# Fitting an antibody to a Costars domain

How does an antibody grip a surface where charged and greasy side chains lie close together? Covering hydrocarbon pays, but covering a charge costs something unless a partner replaces the lost water. The target here, a eukaryotic Costars domain-containing protein, poses this problem across its helices and neighboring loops.

Target sequence: MDIDHEISLLVACLKRIAEPGPDGKLQTTFGKIFTDEILEQQLESLVGTMKAAKKRGIISFEGQMLLQGAHDHVVVTLLKDE

Starting antibody Fv: VH: QVQLVQSGAEVKKPGSSVKVSCKASGYNFNNDVIHWVRQAPGQGLEWMGWIVPIYDLTQYNEKFKGRVTITADKSTSTAYMELSSLRSEDTAVYYCARQTERGLYWGQGTTVTVSS VL: DIQMTQSPSSLSASVGDRVTITCKASQNISNWYAWYQQKPGKAPKSLISSNGTLQSGVPSRFSGSGSGTDFTLTISSLQPEDFATYFCQQNYNDPFTFGQGTKVEIK

This is the structural model for those sequences.
Amino acid sequence: MDIDHEISLLVACLKRIAEPGPDGKLQTTFGKIFTDEILEQQLESLVGTMKAAKKRGIISFEGQMLLQGAHDHVVVTLLKDE
Amino acid sequence: QVQLVQSGAEVKKPGSSVKVSCKASGYNFNNDVIHWVRQAPGQGLEWMGWIVPIYDLTQYNEKFKGRVTITADKSTSTAYMELSSLRSEDTAVYYCARQTERGLYWGQGTTVTVSS
Amino acid sequence: DIQMTQSPSSLSASVGDRVTITCKASQNISNWYAWYQQKPGKAPKSLISSNGTLQSGVPSRFSGSGSGTDFTLTISSLQPEDFATYFCQQNYNDPFTFGQGTKVEIK
């Protein structure tokens, strides 16, 4: 699986569902990403893709182990459009 | 239920290397993050690193940087942890654990004994 | 690294007792924590994750609370199968770190 492609699908999802935050960067929540039906059909591993994107500085979010339910309100910010 | 089955116990000499395997069954190996955690006798747990198998993406605890290599073979649904330059303080039970959106699921552990 | 300081290191209790174990993080970790149970010779078992969320199959007598730096695991009515060692963990930042454990023994 091409990690660059998976990240581009995540970025496209963020561009579709996120809104500008206080700093003008697009923001949404883990819960909204997790429940997005388009992205669900596209990705092999959401958590893996998010870890890769965070490690590359493409997105940011607090913490290192996202869990459904507990972290649905965790803010995810798009840092780079790449 | 997800199963992670690890390789058997090992006895090693100081200065050598060990490679522990962790075979996944009952789920799609490529969709998860695999962690490696060790526990010295009578001690707490120590995180060593993780791998995202589908991307061969790794992150290591800096304590082990340069000595630990975590890999995955997607065709056999198996993750590996190799620790080199073994010392007596590396004697421990080594666990793999699958991270999901709902938490960690642990393998049975592999005892590695380092003695001269 | 974020240090997790767990107390007590051991305790003795009777079946039916309320047991409380505490964990203190060396910095604010918000709600990025977990609790594990480990019986002798066995792998750890996930009990509690962030916001006190119980893992599948964990009895409701277990609860977790806290945010920031101070966290508790509570067993409301101790059962014979609960005699084990309990570990807290932070997963806020790499490296993930664990408390040193609390051994719960039968009195």

All structures and outcomes here are computed, and none is confirmed by measurement. Numbering runs sequentially along each chain, with antibody residues marked heavy or light. Each variant is built on the incumbent, the best design so far, and compared with it.

## The target's 62–74 stretch and its lysines

Would you expect heavy N30->Q with light W32->R to loosen the antibody's hold? Yes, the predicted hold loosens, and the starting design stays. In CDR-L1, light W32 spreads its ring over target E62, G63, M65, L66, H71 and V74. Arginine hydrogen-bonds to H71 and the E62 backbone but gives up most of that packing, probably a poor trade. Heavy position 30, in CDR-H1, has little contact either way, though the pairing leaves its share uncertain.

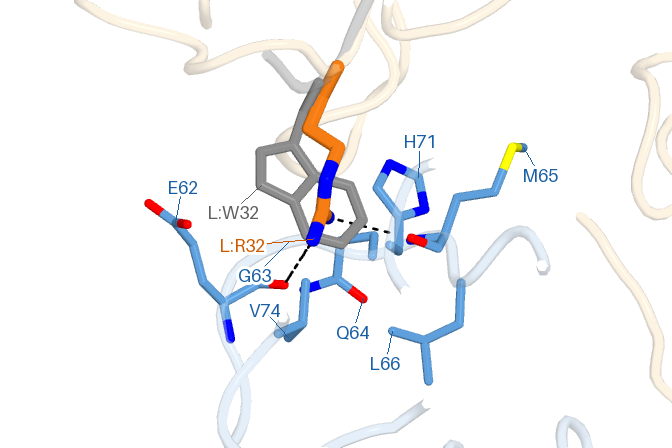
Light W32->R near target E62, M65 and H71, with the old side chain gray, the new one orange and target residues blue. The close-ups each come from a single predicted structure, whose polar contacts are dashed; some don't hold up in repeat predictions, and the text doesn't count them.

What is your call on heavy L57->K: keep, cut or indifferent? Cut; predicted binding is far worse. The CDR-H2 leucine rests against target A52 and K55. The variant yields no reliable bound structure, so its contacts are unknown, but a positive charge beside target K55 and R56 plausibly meets repulsion.

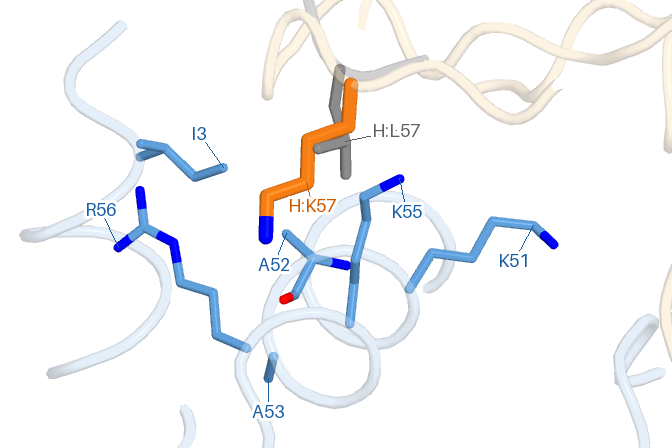
Heavy L57->K, overlaid on the earlier design's pose, near target A52, K55 and R56.

Where does heavy Q99->E land relative to the incumbent? Above it in predicted binding, so it takes over. The CDR-H3 glutamine lies against target M65. Glutamate keeps that contact, adds V47 and forms a salt bridge with K51. The side chains are nearly the same shape, so pairing the lysine's charge is the likely benefit.

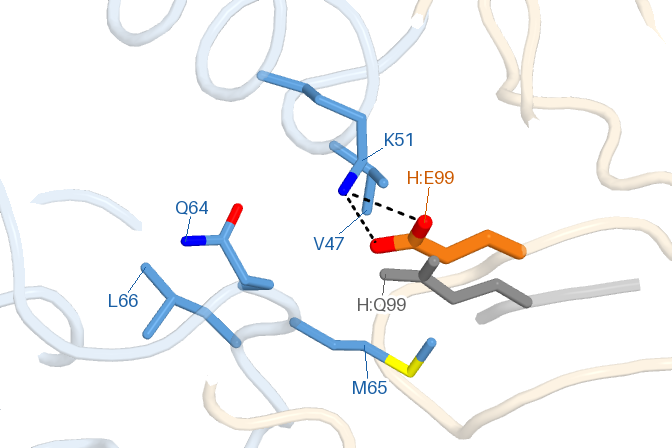
Heavy Q99->E with target V47, K51 and M65.

Does heavy V52->I with heavy L104->F leave binding better or worse? Better, by prediction, and both changes carry forward. In CDR-H2, valine reaches only target G48, while the longer isoleucine also covers K51 and A52. In CDR-H3, phenylalanine replaces leucine against target M65, and aromatic rings generally suit methionine's sulfur. Either change could supply the gain, which comes despite heavy T58 losing a backbone hydrogen bond to target K55.

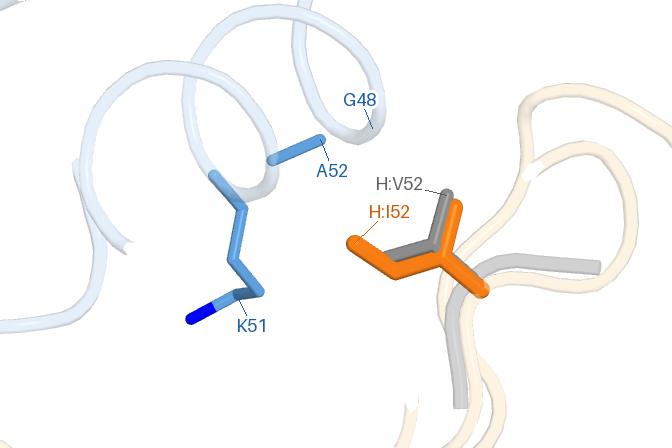
Heavy V52->I against target G48, K51 and A52.

## The CDR-H1 rim and the surroundings of target M65

Should heavy N30->T weaken the grip? No, the modelled grip is about the same, and the incumbent stays. Asparagine has no lasting contact here, and threonine only grazes target E44. Swapping small polar groups at the rim seems to matter little.

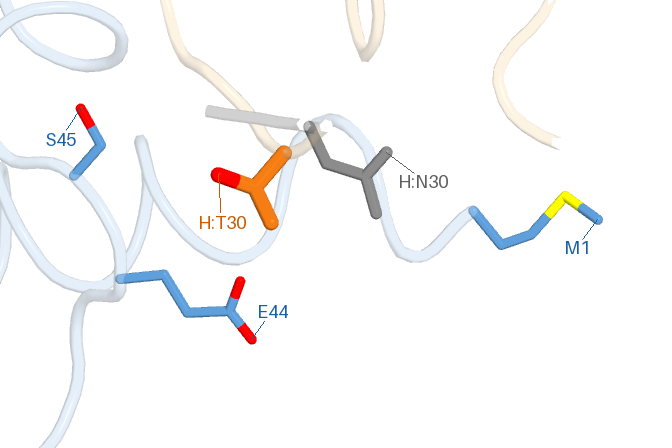
Heavy N30->T near target E44 and S45.

Would you keep heavy F104->Y, cut it or shrug? Cut it; computed binding worsens. Both rings touch target M65, but in the variant light F96 loses its own contact with that methionine. The added hydroxyl gains no hydrogen bond to the target and may disturb a snug, nonpolar space.

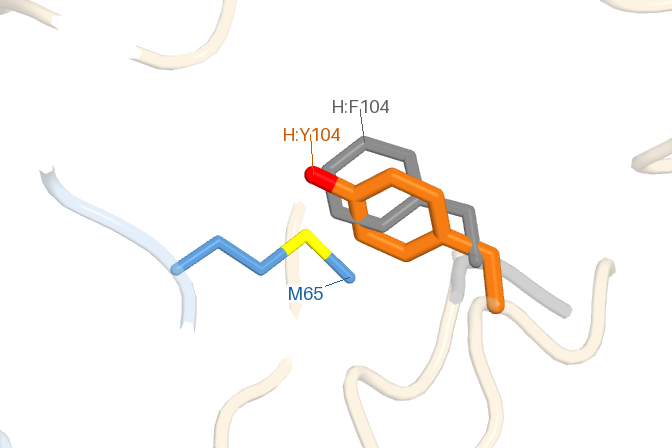
Heavy F104->Y beside target M65.

Where would you place light N91->L with light Y92->N? Far below the incumbent in predicted binding. Both original CDR-L3 residues hydrogen-bond to target Q64, backbone to backbone, and light Y92 also lies over G63 and E62, bonding to the latter. Afterward, leucine retains the contact asparagine had with target M65, but the new asparagine at 92 merely brushes Q64. Both backbone bonds vanish, suggesting that one or both original side chains hold the loop in register.

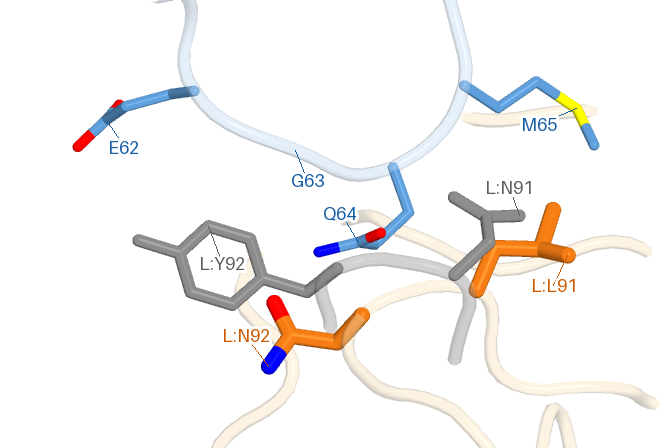
Light N91->L and light Y92->N along target E62, G63, Q64 and M65.

## The helical face and the target's glutamates

Is binding better or worse with heavy Y55->F and heavy R102->W? Neither; it looks about equal in the model, so neither is adopted. In CDR-H2, phenylalanine gives up tyrosine's hydrogen bond to target T49 but still lies against I3, T49 and A52. In CDR-H3, arginine skims target L67 and Q68, whereas tryptophan reaches F34. The hydroxyl may be dispensable, or a loss and a gain may cancel.

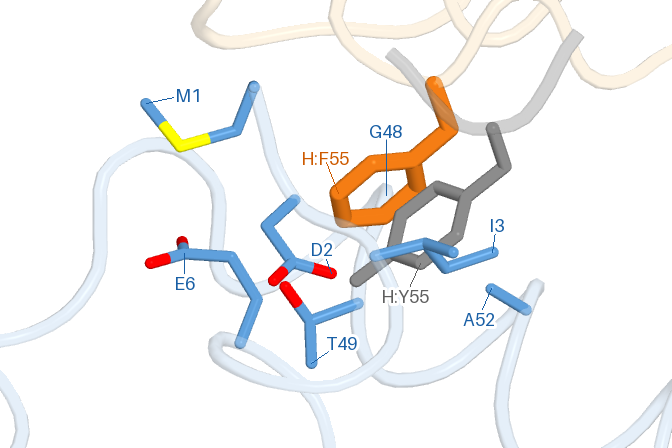
Heavy Y55->F among target I3, E6, T49 and A52.

Do you expect heavy N28->T to loosen the hold? No, the predicted hold is essentially unchanged, and asparagine stays. Neither residue at this CDR-H1 position touches the target consistently, so there is apparently little to gain or lose.

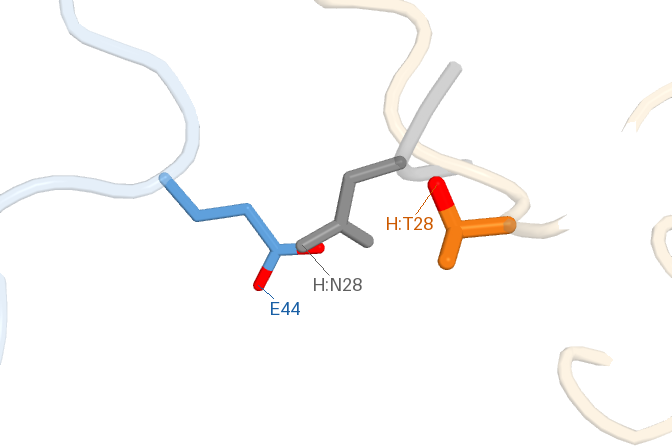
Heavy N28->T near target E44.

Keep, cut or indifferent on heavy E99->V? Cut; modelled binding falls sharply. Valine still touches target M65 but loses V47 and the salt bridge to K51, while heavy I52 slips off K51 and A52. Hydrogen bonds gained elsewhere do not compensate. With glutamate ahead of both glutamine and valine, the inference is that this lysine needs a negative partner.

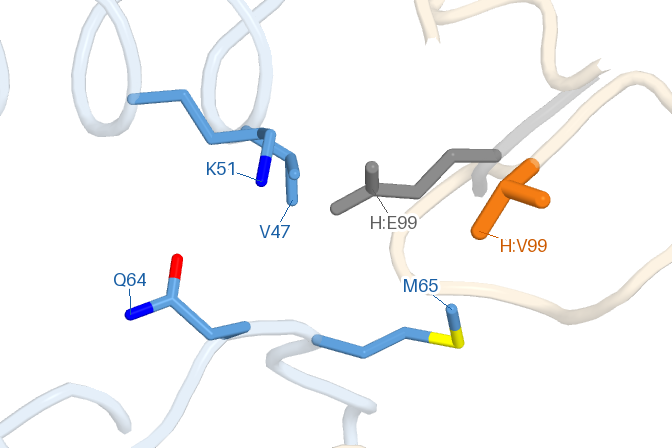
Heavy E99->V with target V47, K51 and M65.

How does heavy N30->Y with light D94->E compare with the incumbent? On par in predicted binding, and the incumbent stays. Tyrosine adds contact with target E44 where asparagine had none to speak of. In CDR-L3, glutamate leans on target Q64 just as aspartate does. Extra contact at the rim evidently need not bring a net gain.

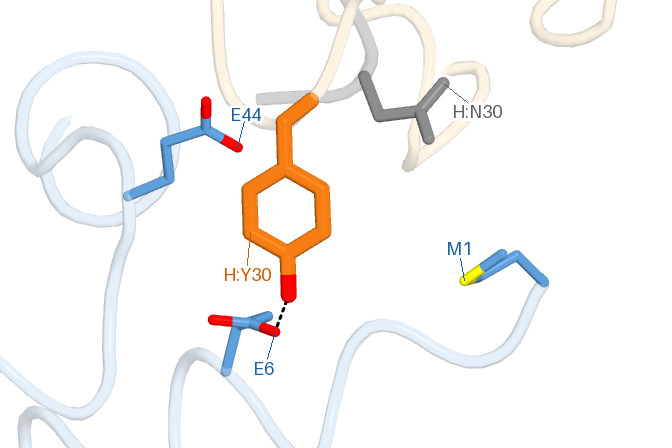
Heavy N30->Y near target M1, E6 and E44.

Will heavy N31->H with light S30->R help or hurt? Help, the prediction says, and the pair joins the incumbent. In CDR-H1, histidine keeps contact with target E44 but drops the hydrogen bonds to E6 and S45. In CDR-L1, serine hardly reaches target E62, while arginine forms a salt bridge with it. That bridge is a tempting explanation, but heavy V33 and E99 also gain packing on target V47 and K51, respectively, and neither change is tested alone.

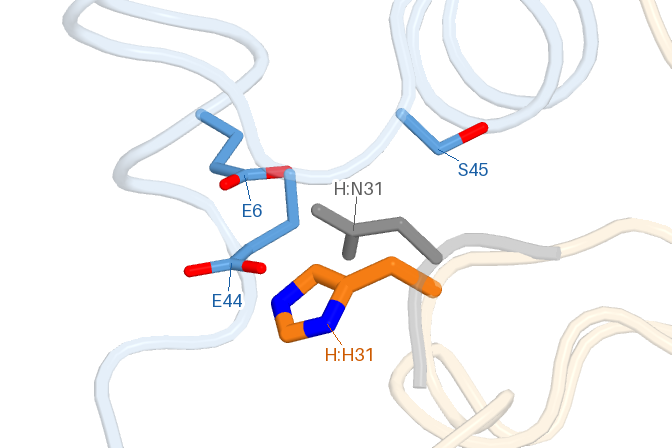
Heavy N31->H near target E6, E44 and S45.

## The hydrophobic contacts and their neighbors

Would heavy F104->V with light F96->W slacken the hold? No, the computed hold is about level, and both phenylalanines stay. Both new residues still touch target M65, although the CDR-L3 tryptophan loses phenylalanine's contact with Q64. A larger side chain on one chain may make up for a smaller one on the other.

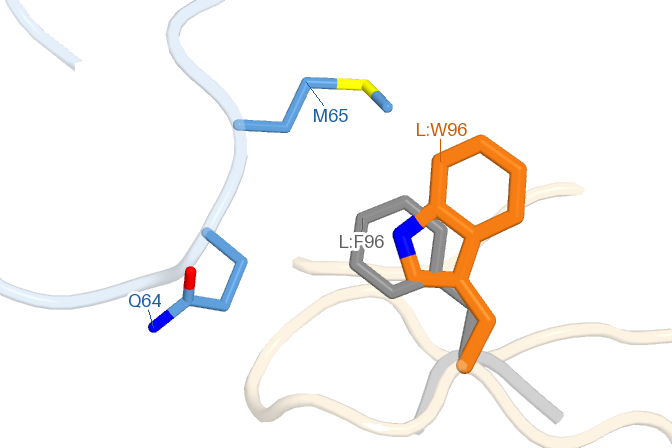
Light F96->W beside target Q64 and M65.

What would you do with heavy R102->N? Cut it; predicted binding worsens. Both residues only skim target L67 and Q68, so the direct contacts do not explain this. Heavy V33 and E99 lose their packing on target V47 and K51, which hints at an indirect effect on the fit.

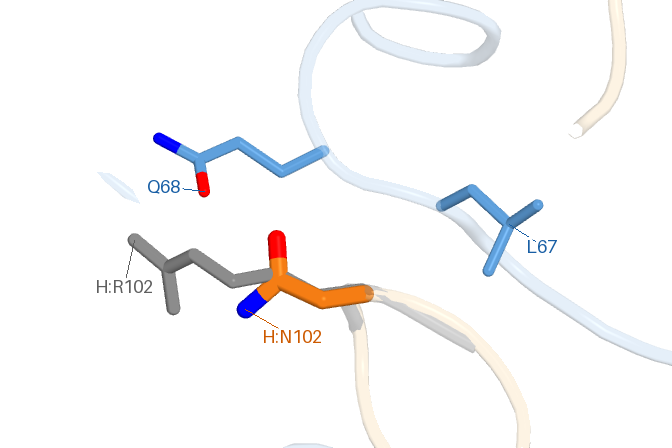
Heavy R102->N near target L67 and Q68.

Where does heavy H31->N with heavy L57->F land? Below the incumbent in modelled binding. Position 31 regains its hydrogen bonds to target E6 and S45, and phenylalanine adds R56 to leucine's contacts with A52 and K55. Yet packing on target V47, G48 and K51 thins. Gains at the edges may come at the center's expense, though either change could be responsible.

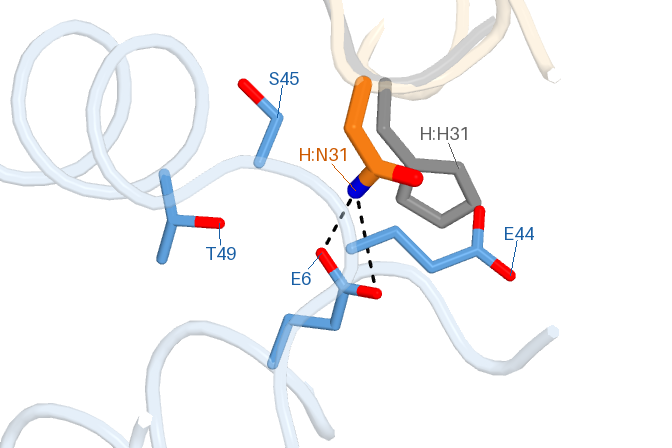
Heavy H31->N with target E6, E44, S45 and T49.

Do light W32->M and light D94->H leave binding better or worse? Far worse, by prediction. Methionine still touches target E62, G63 and H71, but loses V74 and the hydrogen bond that tryptophan now makes to the M65 backbone. Histidine stays against target Q64 while removing aspartate's negative charge. Both variants lacking light W32 fall behind, which points to its broad ring, though each carries a second change.

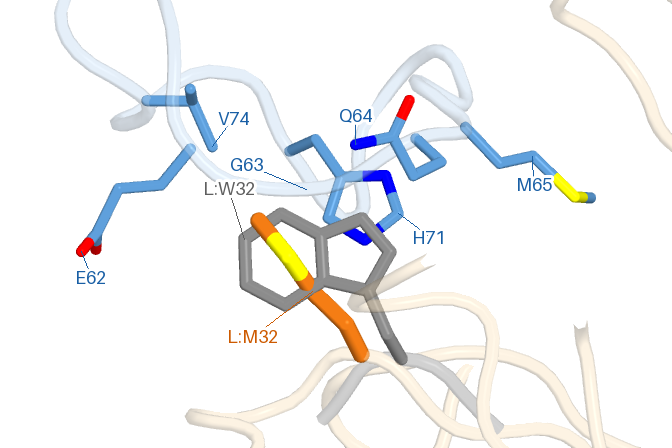
Light W32->M among target E62, G63, M65, H71 and V74.

Would you expect heavy I52->V with light F96->L to loosen the grip? Yes, the predicted grip loosens, and the incumbent stays. Valine retreats from target K51 and A52, keeping only G48. Leucine keeps target Q64 but no longer reaches M65. Both smaller side chains probably leave gaps, and their costs cannot be separated.

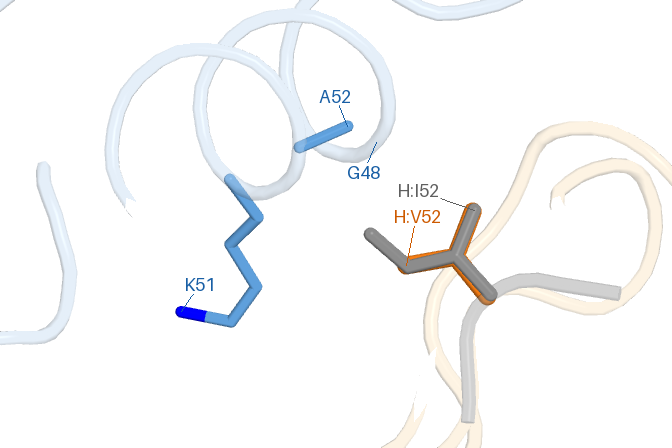
Heavy I52->V against target G48, K51 and A52.

What is your call on heavy L57->M? Indifferent; computed binding is flat, and leucine stays. Methionine preserves the contacts with target A52 and K55 and extends to R56. Set beside the lysine variant, this suggests that the position tolerates a long, flexible side chain if it is uncharged.

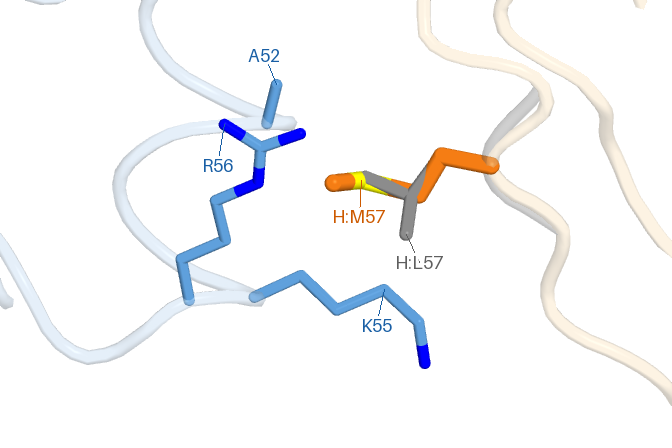
Heavy L57->M beside target A52, K55 and R56.

## The whole interface

The best design carries heavy N31->H, V52->I, Q99->E and L104->F, together with light S30->R. It is predicted to bind far better than the starting antibody, and its interface is modelled with confidence.

Final antibody Fv: VH: QVQLVQSGAEVKKPGSSVKVSCKASGYNFNHDVIHWVRQAPGQGLEWMGWIIPIYDLTQYNEKFKGRVTITADKSTSTAYMELSSLRSEDTAVYYCARETERGFYWGQGTTVTVSS VL: DIQMTQSPSSLSASVGDRVTITCKASQNIRNWYAWYQQKPGKAPKSLISSNGTLQSGVPSRFSGSGSGTDFTLTISSLQPEDFATYFCQQNYNDPFTFGQGTKVEIK

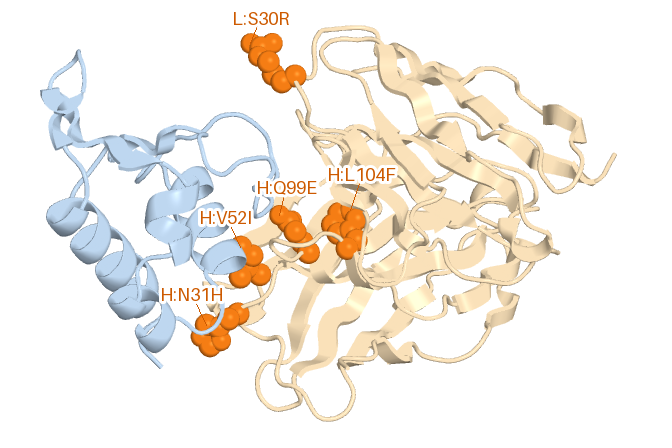
The final complex, with the target pale blue, the antibody pale orange and side chains that differ from the start as orange spheres.

So what does this target want? On its helical face, the predictions most clearly favor a negative charge at heavy 99 to pair with target K51. Nearby, they favor nonpolar side chains: isoleucine at heavy 52 over target G48 and A52, a ring at heavy 55, and leucine or methionine at heavy 57.

Along the target's loop, they favor enclosing M65 with hydrophobic residues at heavy 104 and light 96, keeping the broad ring of light W32, and preserving the backbone bonds from light N91 and Y92 to target Q64. Light R30, opposite target E62, is favored together with heavy H31. Heavy 28 and 30 appear to offer little.

The predictions argue against a positive charge at heavy 57, a hydroxyl at heavy 104, asparagine at heavy 102, and trimming the packing side chains without filling the space they leave.